Biochemist: The target is a cyclin from Mucorales fungi, possibly just one domain of it: MPYDLAHHPVKDTITLLTGLMDKITVTNDRLLGNAGPRSRFHARAIPSIDIESYLLRILKYCPCPNACFLSVLVYFDRMAQNDTQLRLDSYNIHRLVLCGVMLACKFFCDLFYTNARYAKVGGLTVQELNLLELDFLRMNGFVLNVRVEELQKYGDQLLRHHLRHVHTPFHRLPTPPPDEKDTTITTTNTTTT

The starting design is a 63-residue minibinder: MDIVVVEVYPKNVKEKGKDYIKAPIKFRNRKTGKESYFKPKFKNKEDMDEYLKLIFERFGEEE

In silico complex, binder last:
Amino acid sequence: MPYDLAHHPVKDTITLLTGLMDKITVTNDRLLGNAGPRSRFHARAIPSIDIESYLLRILKYCPCPNACFLSVLVYFDRMAQNDTQLRLDSYNIHRLVLCGVMLACKFFCDLFYTNARYAKVGGLTVQELNLLELDFLRMNGFVLNVRVEELQKYGDQLLRHHLRHVHTPFHRLPTPPPDEKDTTITTTNTTTT
Amino acid sequence: MDIVVVEVYPKNVKEKGKDYIKAPIKFRNRKTGKESYFKPKFKNKEDMDEYLKLIFERFGEEE
């Protein structure tokens, strides 16, 4: 059942995203503890607001489409695989999703929200947010375009991950399972398997 | 990655009754030669100047 990029309710997309991100951060918190690498995204303490509430607040005050939220996953995967070797944890996830949504909106949308507005929503000063934005851009080599085919692929995988974990208990977190009989090519629902 | 700023193209824009500044920034990856754009928007010159100062501090070419 393919993800409908154009019509999936954005709040439901946020729920799918936070389900995955909660799992990743819990796992990495256990593996890294307080000893993980520090970056400007790393808060001094784990924020009290959960990831879903944070994303919903961003959506409320800076409305944007599904493409922006899915692009965050694309950016995080790119940052995890490049020289940055990004690892998501409870200390950095809030600042990372704020920057990811903000930058996706600036690249994809004809919407105009100031950095001051994003900073207020995110609980940061404009000066802090500007530094985070530049760090995020650098960590992606200033290449933040995401093709529709990529968004569709990530949406499908995210929905499949949610459905699989609804039917089985969560006890591991890898999201993109390489199906060795993978006749699942990028664009079709050939995953009849 | 050696990313440097090449040029900035600020211009004032009026859309839907709002005045703001669009400032496309061209970057170059010195290792690959690939160029890219980031196109931030600002409500006023003061915000843009502060942001561009950060851009040039981090990605400006040290001559």

Where does it sit?

Structural biologist: It covers target helix residues around L103 and L134, and loops carrying F112 and F142. All structures and binding effects here, however plausible, are computed rather than measured. Each variant is compared with the incumbent, the best design so far.

Biochemist: What does the binder swap E15->Y do, in strand 2?

Structural biologist: It is predicted to bind much more tightly and becomes the incumbent. E15 puts a negative charge beside target D110. Tyrosine instead rests against target D110, L111 and F112, hydrogen-bonding to the backbones of D110 and F112. Both lost repulsion and added packing may help.

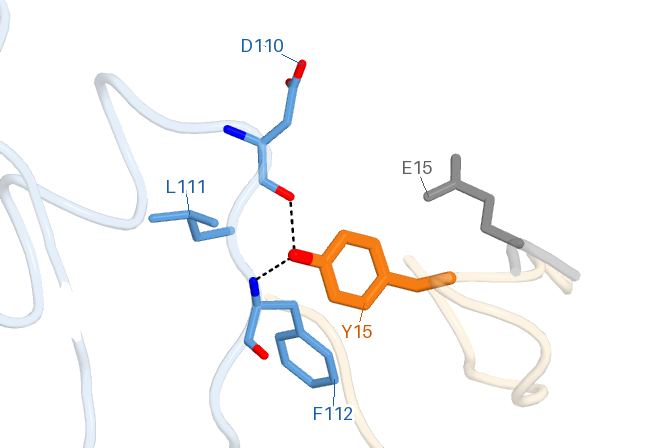
E15->Y beside target D110, L111 and F112, with the old side chain gray, the new one orange and target residues blue. These views use one predicted model apiece and draw its polar contacts as dashes; the discussion ignores those that don't recur across predictions.

Biochemist: And L54->R, in the binder's helix?

Structural biologist: The calculation strongly disfavors it. Leucine meets target L131 and L134, a greasy patch that probably suits a charge poorly. The variant has no reliable placement, so its contacts are unknown.

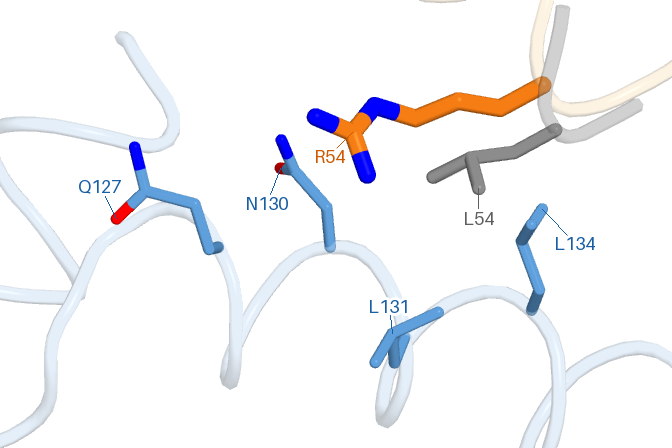
L54->R with target Q127, N130, L131 and L134.

Biochemist: What about F38->W, in strand 5?

Structural biologist: Predicted binding is essentially unchanged, so F38 stays. Both rings contact target L103, K106, F107 and L137, while tryptophan trades E133 for F142. There seems to be room for a larger aromatic.

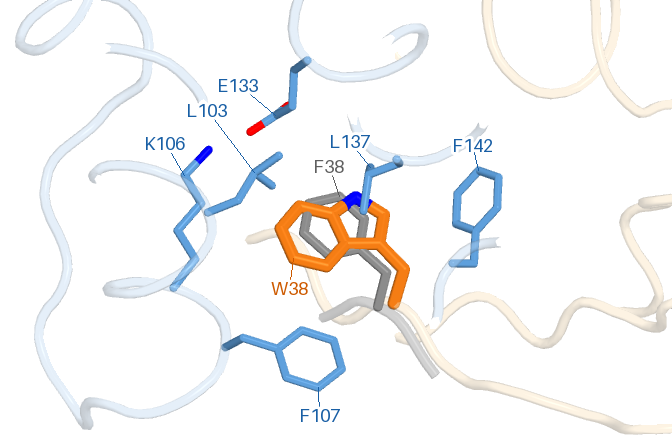
F38->W among target L103, K106, F107, E133, L137 and F142.

Biochemist: Suppose M1->L, Y51->T and I55->Y come together?

Structural biologist: They are predicted to destabilize the complex. In the helix, Y51 lies against target N130, E133 and L134 and hydrogen-bonds to E133, whereas threonine hardly reaches the surface. Y55 takes up a bond to E133 and L1 meets target G141, but the binder shifts and Y15 loses its backbone bonds. No single swap can be blamed.

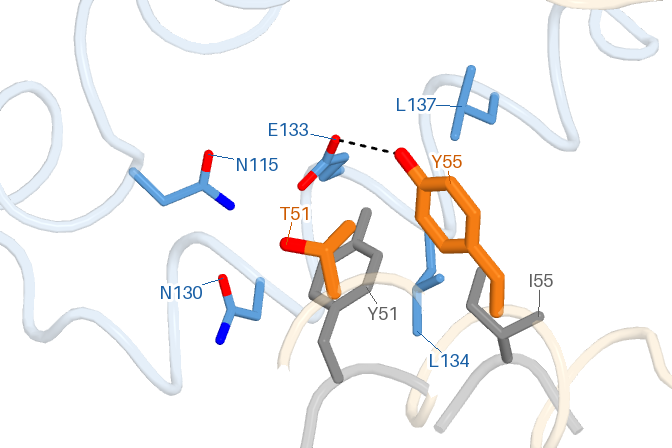
Y51->T and I55->Y near target N130, E133, L134 and L137.

Biochemist: And Y51->W alone?

Structural biologist: It is predicted to bind more weakly. Tryptophan keeps the bond to target E133 but exchanges N130 for L137, and binder Y15 loses its backbone bonds. The bulkier ring may alter how the binder sits.

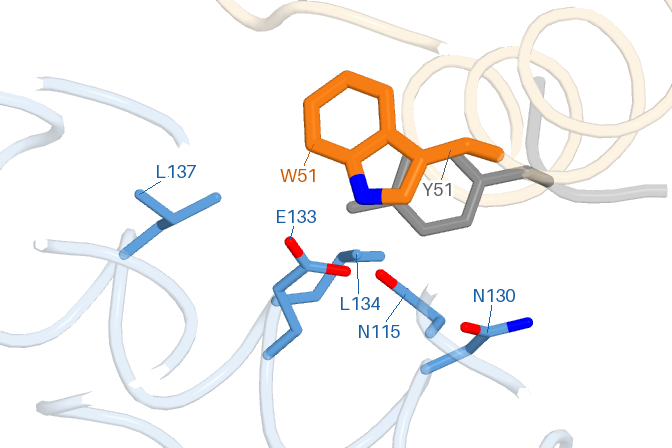
Y51->W beside target N130, E133, L134 and L137.

Biochemist: How do F27->W, K41->L and R58->N fare?

Structural biologist: They are strongly disfavored by the calculation. W27, in strand 4, still meets target F142, and loop residue L41 keeps target F112 and adds T114. In the helix, N58 gives up arginine's salt bridge to target D135, a plausible cost that this variant doesn't isolate.

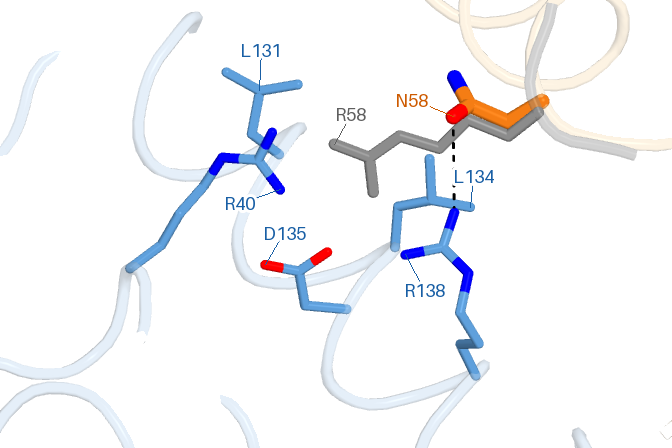
R58->N with target R40, L134, D135 and R138.

Biochemist: What happens with F38->I?

Structural biologist: Much weaker binding is predicted, with no dependable arrangement of the complex. A smaller, beta-branched side chain probably cannot fill the ring's space among target L103, K106, F107 and L137.

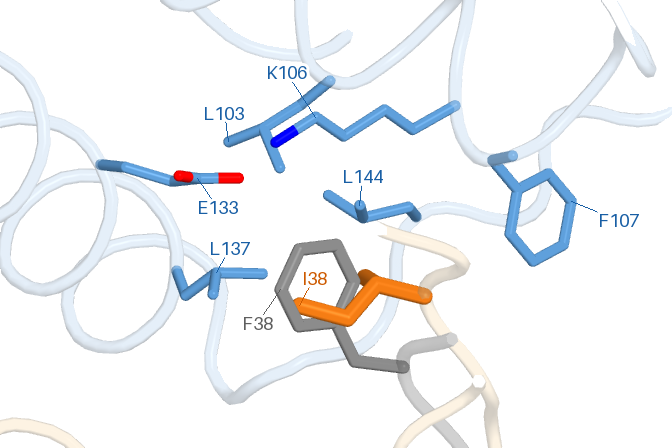
F38->I among target L103, K106, F107, L137 and L144.

Biochemist: And Y15->E with Y37->F and F59->N?

Structural biologist: That set is predicted to destabilize the complex greatly, and its new contacts can't be trusted. It restores the acid that sat near target D110 and removes the helix ring lying on target R138 and F142. Either could matter, while Y37 in strand 5 only grazes target F107 in the incumbent.

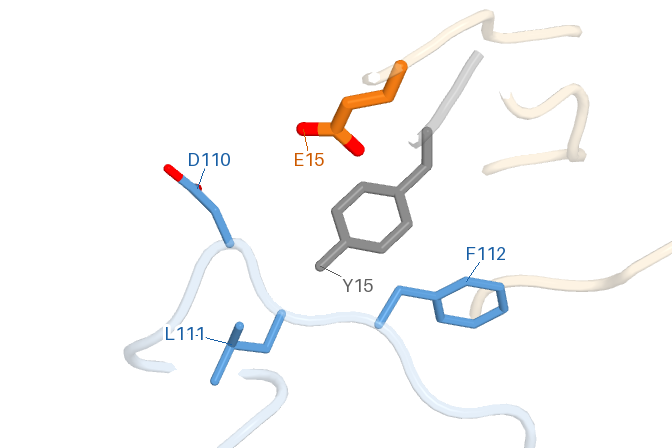
Y15->E, overlaid on the earlier design's pose, with target D110, L111 and F112.

Biochemist: What of I3->A, Y37->R and Y51->L?

Structural biologist: The calculation disfavors them. A3 still touches target F142, and position 37 stays peripheral. L51 keeps target N130 but loses L134 and E133, hydrogen bond included. That may contribute, as may binder Y15 losing contact with target D110 and L111.

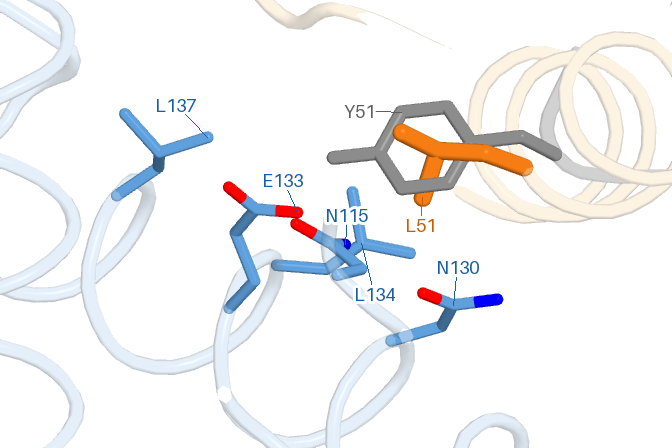
Y51->L near target N130, E133 and L134.

Biochemist: How about F38->L?

Structural biologist: It is predicted to bind far more weakly, and no convincing placement emerges. Leucine is hydrophobic without being beta-branched, so the surface around target L103 and L137 seems to need a broad, flat ring, which phenylalanine and tryptophan share.

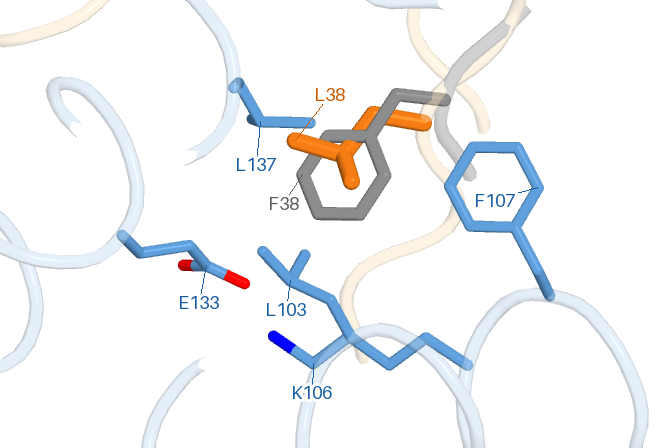
F38->L with target L103, K106, F107, E133 and L137.

Biochemist: And K41->P, in the loop after strand 5?

Structural biologist: It is predicted to stabilize the complex greatly and joins Y15 in the incumbent. Lysine's starting salt bridge to target D110 is already absent, leaving contact with F112. Proline touches both target F112 and K106, and binder V13 and K22 close in on F112, although Y15 loses its backbone bonds. Proline may stiffen the loop in a shape suited to this packing.

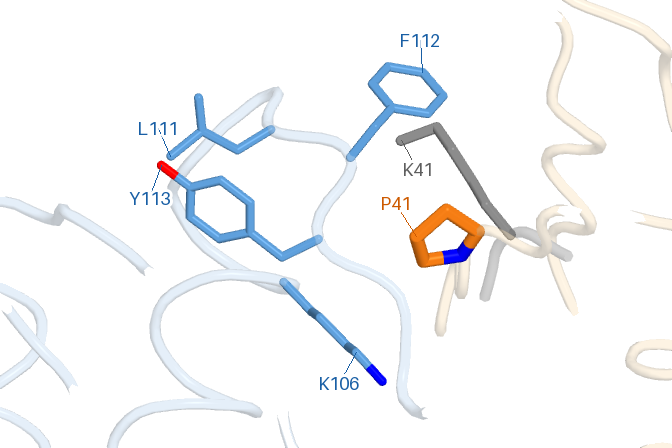
K41->P beside target K106, L111, F112 and Y113.

Biochemist: What do Y15->F, K31->R and L54->I give?

Structural biologist: Weaker predicted binding, which the contacts don't readily explain. F15 retains target F112, I54 retains target L131 and L134, and loop position 31 makes no lasting contact either way. One possible liability is binder R58 approaching the likewise positive target R138.

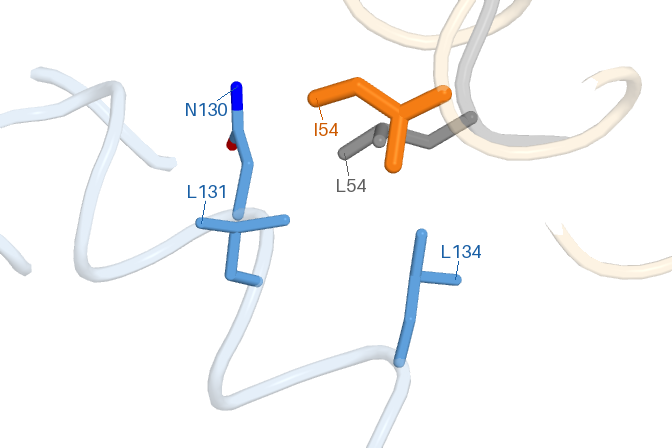
L54->I with target N130, L131 and L134.

Biochemist: And I3->V, K22->P and K43->E?

Structural biologist: The calculation disfavors them heavily. V3 keeps target F142, and loop residue E43 settles against target T114. P22 keeps target F112 but loses lysine's salt bridge to D110, which binder K39 picks up. Lacking a backbone NH, proline may disturb strand 3, though the swaps aren't separated.

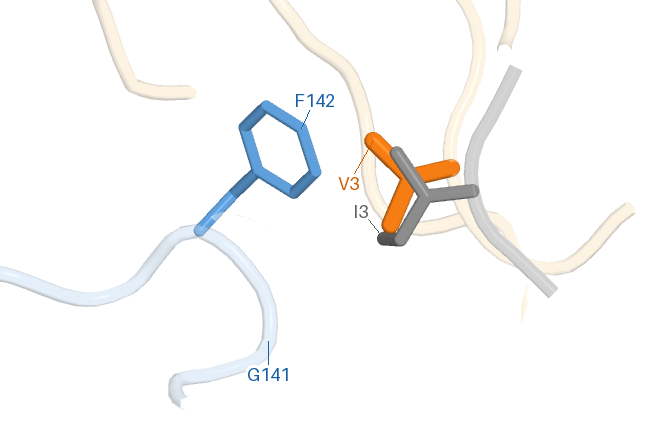
I3->V near target G141 and F142.

Biochemist: What does I55->L do?

Structural biologist: Computed stability is about the same, so I55 stays. Leucine only brushes target L134, which isoleucine contacts directly. Binder L54 also loses L134 while F59 gains it, perhaps compensating.

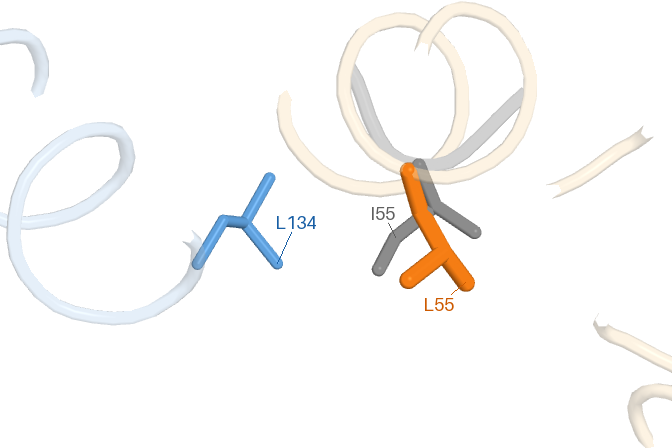
I55->L beside target L134.

Biochemist: How about I3->E, S36->N and D47->A?

Structural biologist: They are favored by the calculation, and all three are kept. In strand 5, serine scarcely reaches target F142, whereas asparagine lies against F142 and V143. E3 leaves F142 as binder V4 takes it up, binder Y37 replaces F38 on target F107, and helix position 47 has no persistent contact. The credit belongs to the set.

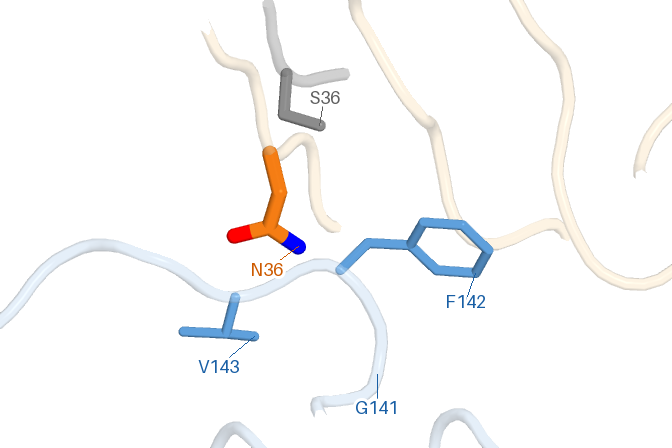
S36->N with target G141, F142 and V143.

Biochemist: Which design comes out best overall?

Structural biologist: The one carrying I3->E, E15->Y, S36->N, K41->P and D47->A. It has a confidently modelled interface and is predicted to bind far more tightly than the start: MDEVVVEVYPKNVKYKGKDYIKAPIKFRNRKTGKENYFKPPFKNKEAMDEYLKLIFERFGEEE

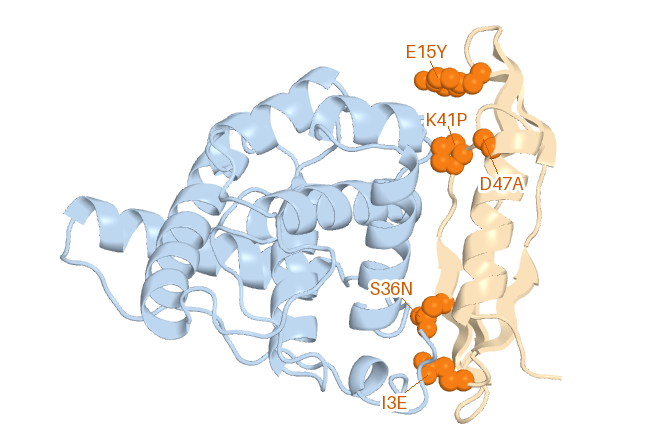
The final complex, with the target pale blue, the binder pale orange and side chains that differ from the start as orange spheres.

Biochemist: So what does this target want from a binder?

Structural biologist: The predictions favor an aromatic ring at binder position 38, against target L103, K106 and L137. They also favor surrounding target F112: tyrosine at 15 and proline at 41 give the largest gains, alongside binder V13, Y20 and K22. That packing appears to matter more than preserving Y15's hydrogen bonds.

On the binder's helix, they favor tyrosine at 51, bonded to target E133, and aliphatic residues at 54 and 55, facing target L131 and L134. Binder R58 pairs with target D135, while binder V4, F27, N36 and F59 cover target F142, though none of these five is tested alone.

The predictions argue against an acid at 15, leucine or isoleucine at 38, tryptophan at 51, arginine at 54 and, less certainly, proline within the strand at 22.